The target was an RNA polymerase sigma-70 region 2 domain-containing protein.

Target sequence: MSDTDLALLHGAQDTPSREPEPPPDFEHLYEQFRLPVYRVVRGIVLDATLAERLTQETFERAYGLRRRRTQESRQVWIYRIAVEVAVRHLHGHWWNRLRLGRLGSSGGRTPGPPGRSAAEDVLFSLSPRLRALVVLAFYARLSNGEIAGTLQLPESVVSVQLEFATEVMRAALTATDQRGGRERL

Starting minibinder sequence: SEELIELVYKASQAIEIEASTRFASKPGLDYEERAELFREMYEKIDRLLNFFKRRGPKGPKAERLIRYLERLRDIYRRLAEEYEAKAR

All structures and binding effects below, however plausible, were computed rather than measured.

## Design 1: I75L

Relative to the starting design, I75L was predicted to reduce binding sharply. I75, on the binder's third helix, had rested against target S156 and V160. The leucine variant could not be placed reliably on the target, so its contacts were unknown. Moving the side-chain branch away from the backbone may have spoiled a close fit. The starting design remained the current lead.

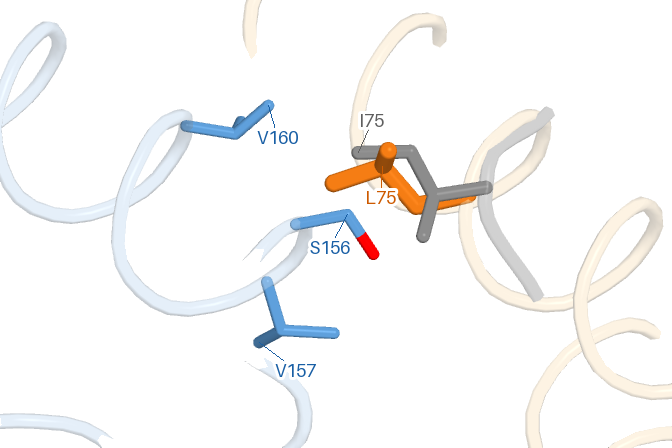
I75L, overlaid on the earlier pose near target S156, V157 and V160, with the old side chain gray, the new one orange and target residues blue. Each close-up shows one of several predicted models, with close polar atoms joined by dashes; the text follows the consensus of the predictions, so the two can differ.

## Design 2: S25L

S25L made the modelled interaction neither stronger nor weaker than that of the current lead. This binder loop position had no persistent target contact as serine or leucine, so the added hydrophobic surface apparently had nothing to engage. The replacement was not kept.

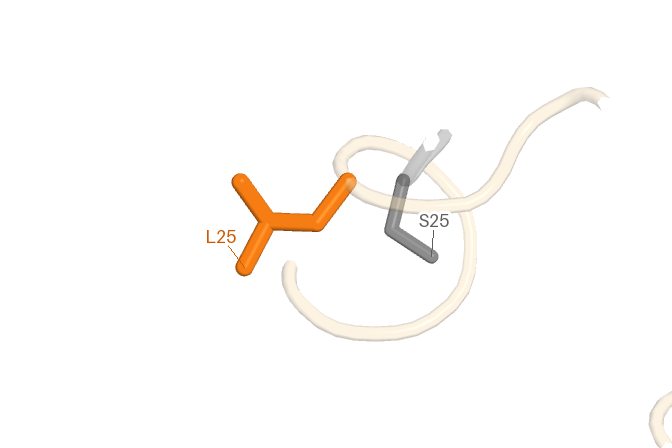
S25L, with no target residue near enough to be drawn.

## Design 3: Q13E

Against the current lead, Q13E was predicted to give a much better binder. On the binder's first helix, glutamate preserved the glutamine's hydrogen bond to target S127 and added contact with target R129. A negative charge near that arginine plausibly helped, although no salt bridge was seen.

Elsewhere, binder I75 reached target V157, while binder Y9 lost its hydrogen bond to the target S127 backbone and binder S20 lost contact with target L153. This design became the current lead.

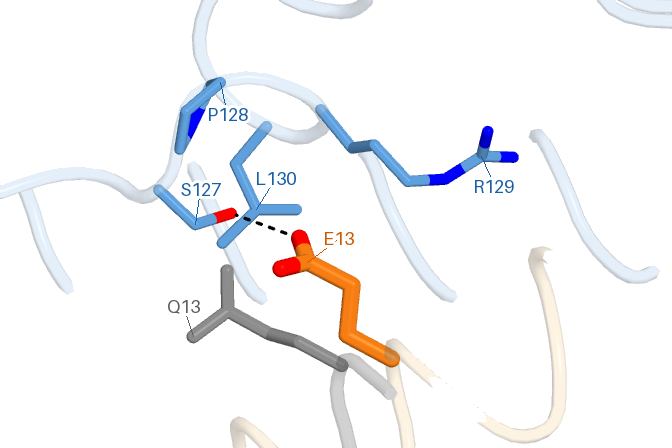
Q13E with target S127, P128, R129 and L130.

## Design 4: Y9L/R39K

The computed outcome of Y9L/R39K was no real change in binding. On the binder's first helix, leucine still met target S127 and F164 but gave up the tyrosine's hydrogen bond to S127 and its contact with target L130. Binder position 39, on the second helix, had no lasting target contact in either form.

Binder E16 gained a hydrogen bond to target Q161, and binder I75 lost contact with target V157, so gains and losses may have balanced. Neither replacement was kept.

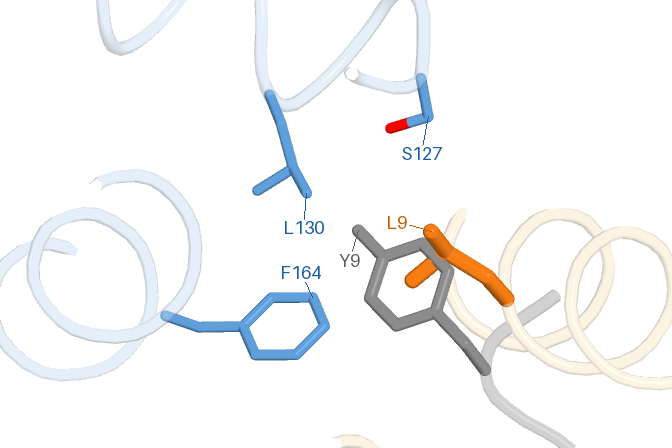
Y9L with target S127, L130 and F164.

## Design 5: F23L

The complex bearing F23L was predicted to be tighter than that of the current lead. Phenylalanine, late in the binder's first helix, had only grazed target Q152, whereas leucine settled against target P154. Binder S20 also regained contact with target L153, and binder R71 formed a salt bridge with target E167. The smaller, more flexible side chain probably fitted this target loop better. The design became the current lead.

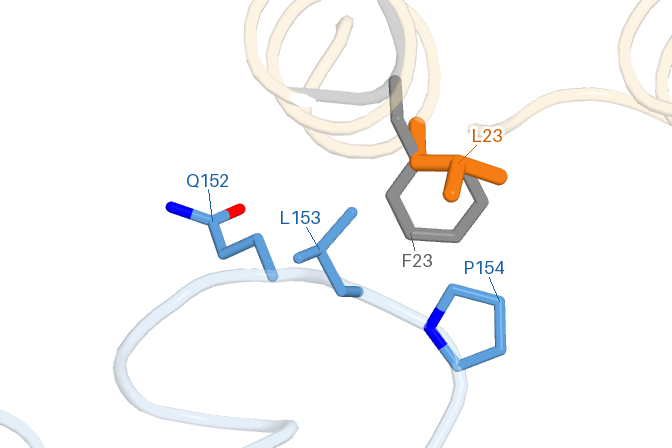
F23L with target Q152, L153 and P154.

## Design 6: R71K

Versus the current lead, the R71K variant was expected to bind about equally well. Arginine, on the binder's third helix, had lain against target V160 and formed salt bridges with target E163 and E167. Lysine retained the V160 and E163 interactions but not the E167 bridge. A long, positively charged side chain appeared sufficient beside these acidic residues. R71 was retained.

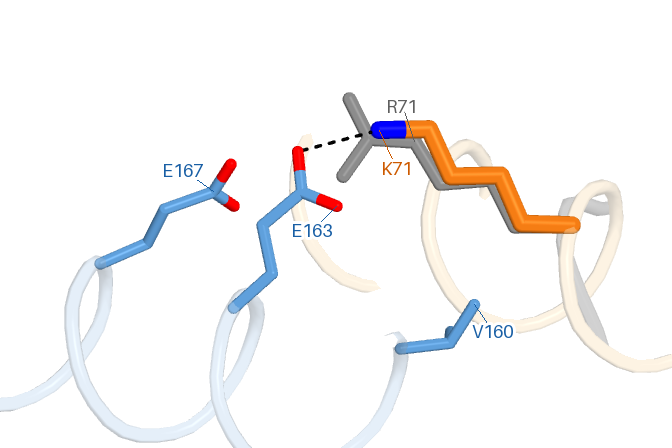
R71K with target V160, E163 and E167.

## Design 7: R64V

R64V did essentially nothing to predicted binding relative to the current lead. Valine, on the binder's third helix, maintained the arginine's contacts with target F164 and E167. The salt bridge to target E183 disappeared, as did that between binder R71 and target E167, suggesting that these charge pairs contributed little. The replacement was not kept.

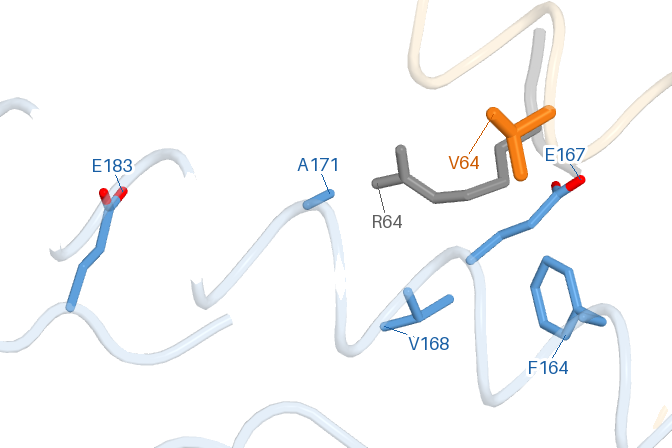
R64V with target F164, E167, V168, A171 and E183.

## Design 8: Y68S

Relative to the current lead, Y68S made the modelled interaction far weaker. Y68, on the binder's third helix, had covered target V160, Q161 and F164. With serine, the binder adopted a different pose in which this position merely brushed target L98. The large aromatic side chain probably anchored the binder on a mostly hydrophobic patch that serine could not fill. Y68 was retained.

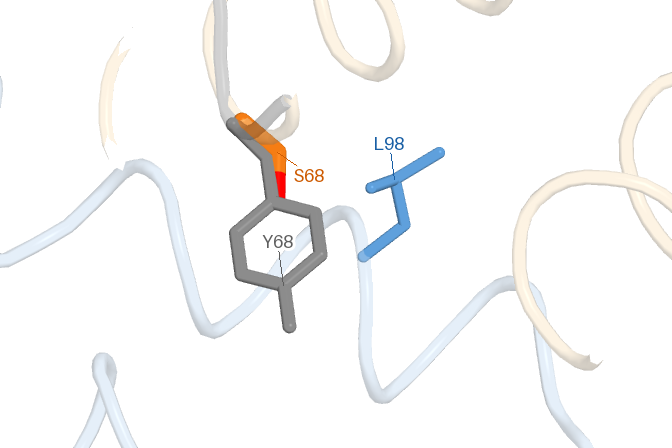
Y68S near target L98, with the earlier binder overlaid on the new pose.

## Design 9: Y9V

Y9V was predicted to leave binding about level with the current lead. Binder Y9 had hydrogen-bonded to target S127 and also contacted target L130, F164 and L185, whereas valine made only glancing contact with S127. Binder S20 gained contact with target Q152, and binder R71 lost its bridge to target E167.

The contacts did not explain why so much could be lost without penalty, but the result agreed with the tolerance of leucine in design 4. Y9 was retained.

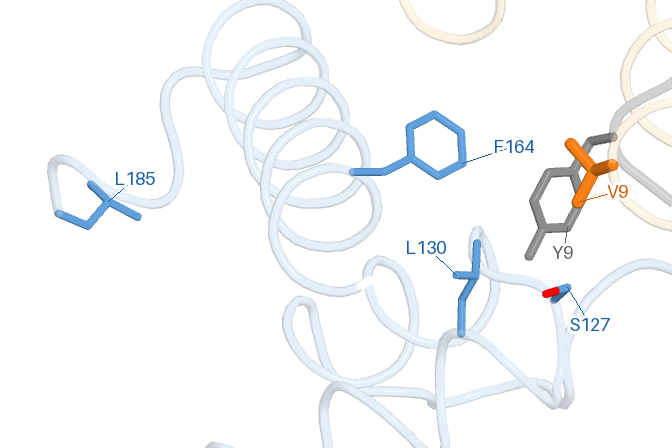
Y9V with target S127, L130, F164 and L185.

## Design 10: L7I/A24L

The computed outcome of L7I/A24L was a large loss of binding against the current lead. Both positions lay on the binder's first helix. Position 7 had no persistent target contact before or after, and position 24 met target Q152 as either alanine or leucine. Binder S20 lost contact with target L153, and binder R71 lost its bridge to target E167.

Leucine may have crowded the target loop, but a change in the binder's own packing at position 7 could not be excluded. Neither replacement was kept.

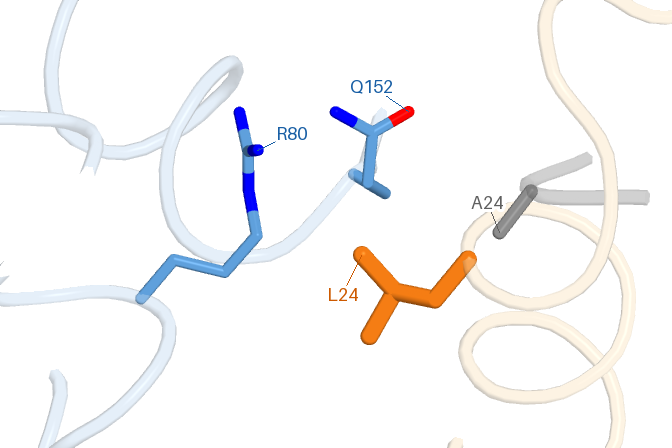
A24L with target R80 and Q152.

## Design 11: E16H/Y68N

The complex bearing E16H/Y68N was predicted to be much looser than that of the current lead. Binder E16, on the first helix, had hydrogen-bonded to target Q161, and binder Y68 had spanned target V160, Q161 and F164. No reliable binding arrangement emerged for the variant. Placing a small polar residue at position 68 echoed design 8 and could have sufficed, although the histidine's effect was not isolated. Both replacements were discarded.

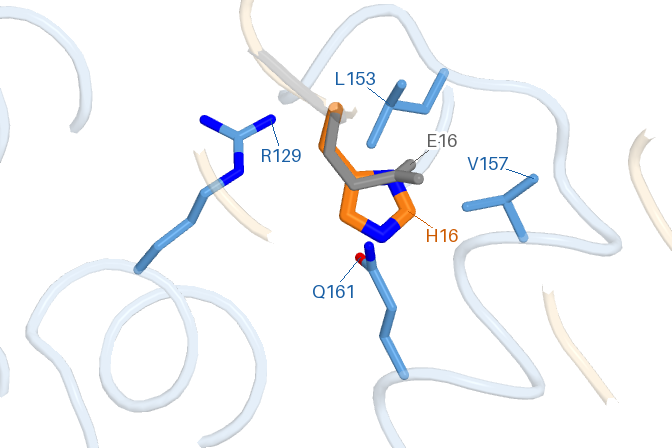
E16H, overlaid on the earlier pose, with target R129, L153, V157 and Q161.

## Design 12: E13Q/A24F

Versus the current lead, the E13Q/A24F variant was predicted to be by far the weaker binder. The pose shifted, and binder Q13 met target W94 and S127 without the glutamate's hydrogen bond to S127 or its contact with target R129. Binder F24 reached beyond target Q152 to R80, E84 and L151, while binder I17 and S20 lost contact with target R129 and L153, respectively.

The bulky ring may have displaced the binder, but the design also reversed the favorable Q13E replacement, so the causes could not be separated. The current lead was unchanged.

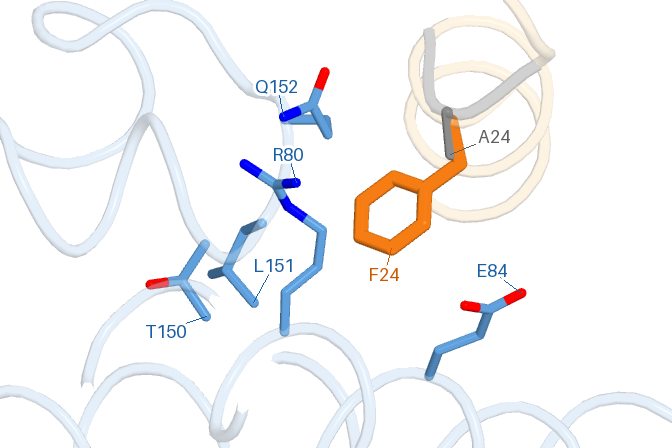
A24F with target R80, E84, T150, L151 and Q152, the earlier binder overlaid on the new pose.

## Design 13: L72E

L72E greatly reduced predicted binding relative to the current lead. L72, on the binder's third helix, had sat against target V157. The glutamate variant bound in another pose, with position 72 only skimming target S125. Burying a charge against valine would be costly, which probably disfavored the original arrangement. L72 was retained.

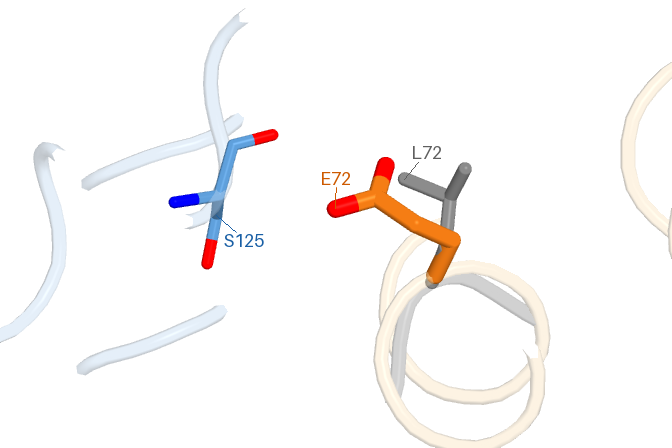
L72E near target S125, with the earlier binder overlaid on the new pose.

## Design 14: I17E/I75V

Relative to the current lead, I17E/I75V made the modelled interaction stronger. Binder I17, on the first helix, had contacted target R129, whereas glutamate had no lasting target contact. Binder V75 kept the isoleucine's contact with target S156 and exchanged V160 for V157. Binder S20 gained a hydrogen bond to the backbone of target Q152.

The shorter valine may have allowed closer seating, or the glutamate may have attracted R129 at a distance, but neither replacement was tested alone. Both were carried into the new current lead.

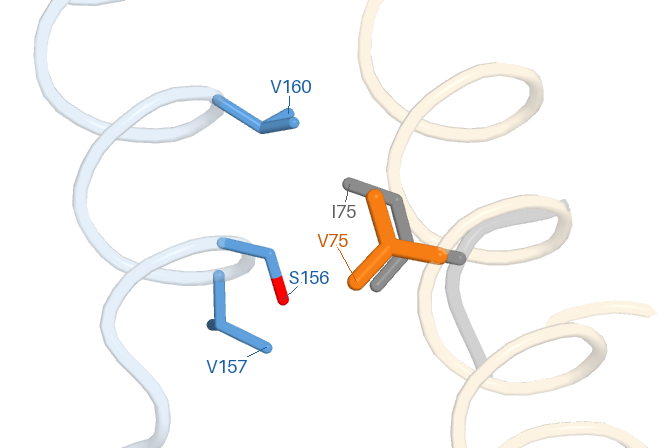
I75V with target S156, V157 and V160.

## Design 15: E13Q/V75L

Against the current lead, E13Q/V75L was predicted to give a much poorer binder. Binder Q13 still hydrogen-bonded to target S127 but contacted target L130 instead of R129. Binder L75, like valine, met target S156 and V157. Binder Y9 and E16 gained hydrogen bonds to the target S127 backbone and target Q161, respectively. However, binder S20 lost its bond to the target Q152 backbone, and binder L23 left target P154.

Glutamine at position 13 and leucine at position 75 had each fared worse in single comparisons, so both may have contributed. Neither was kept.

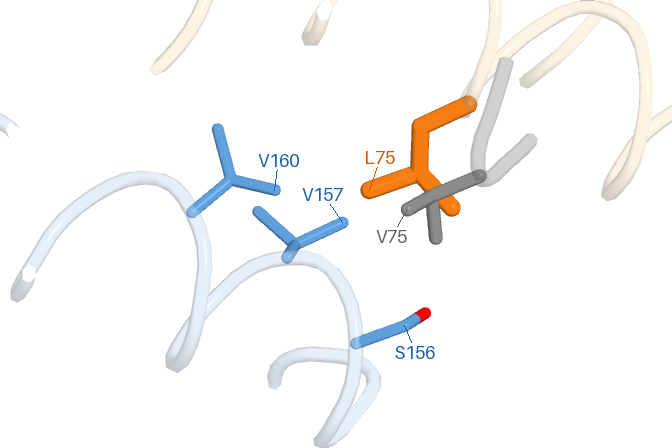
V75L with target S156, V157 and V160.

## Final design

The best design overall was design 14, which carried Q13E/I17E/F23L/I75V. It was predicted to bind far better than the starting design, and its interface was modelled with confidence.

Final sequence: SEELIELVYKASEAIEEEASTRLASKPGLDYEERAELFREMYEKIDRLLNFFKRRGPKGPKAERLIRYLERLRDVYRRLAEEYEAKAR

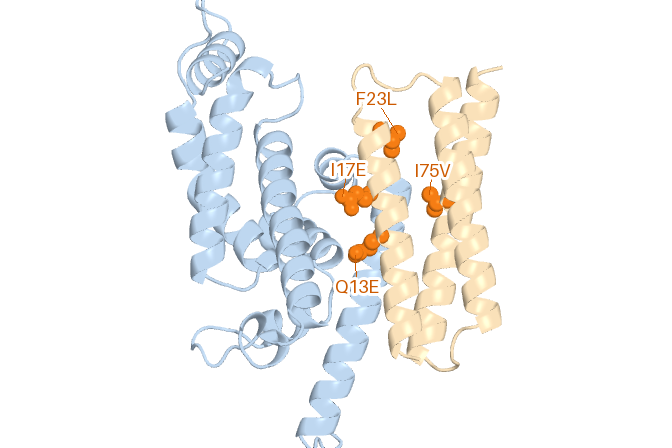
The final complex, with the target pale blue, the binder pale orange and side chains that differ from the start as orange spheres.

## What the target favored

The predictions favored a largely hydrophobic face on the binder's third helix, with a large aromatic residue at position 68 over target V160, Q161 and F164, and a nonpolar residue at position 72 against target V157. Position 75 appeared to suit the beta-branched valine or isoleucine. Binder F38, Y76 and L79 extended this face over target P154 and V157 but were never varied.

On the binder's first helix, the predictions favored glutamate at position 13, beside target S127 and R129, and leucine at position 23, against target P154. Binder S20, also never varied, hydrogen-bonded to the backbone of target L151 and Q152. Binder positions 9, 25 and 64 tolerated the replacements tried, and position 71 accepted either arginine or lysine opposite target E163.

The predictions argued against small polar residues at binder position 68, a negative charge at 72, leucine at 75 and glutamine at 13. Bulky residues at position 24 also looked unfavorable, although they were tested only alongside other replacements.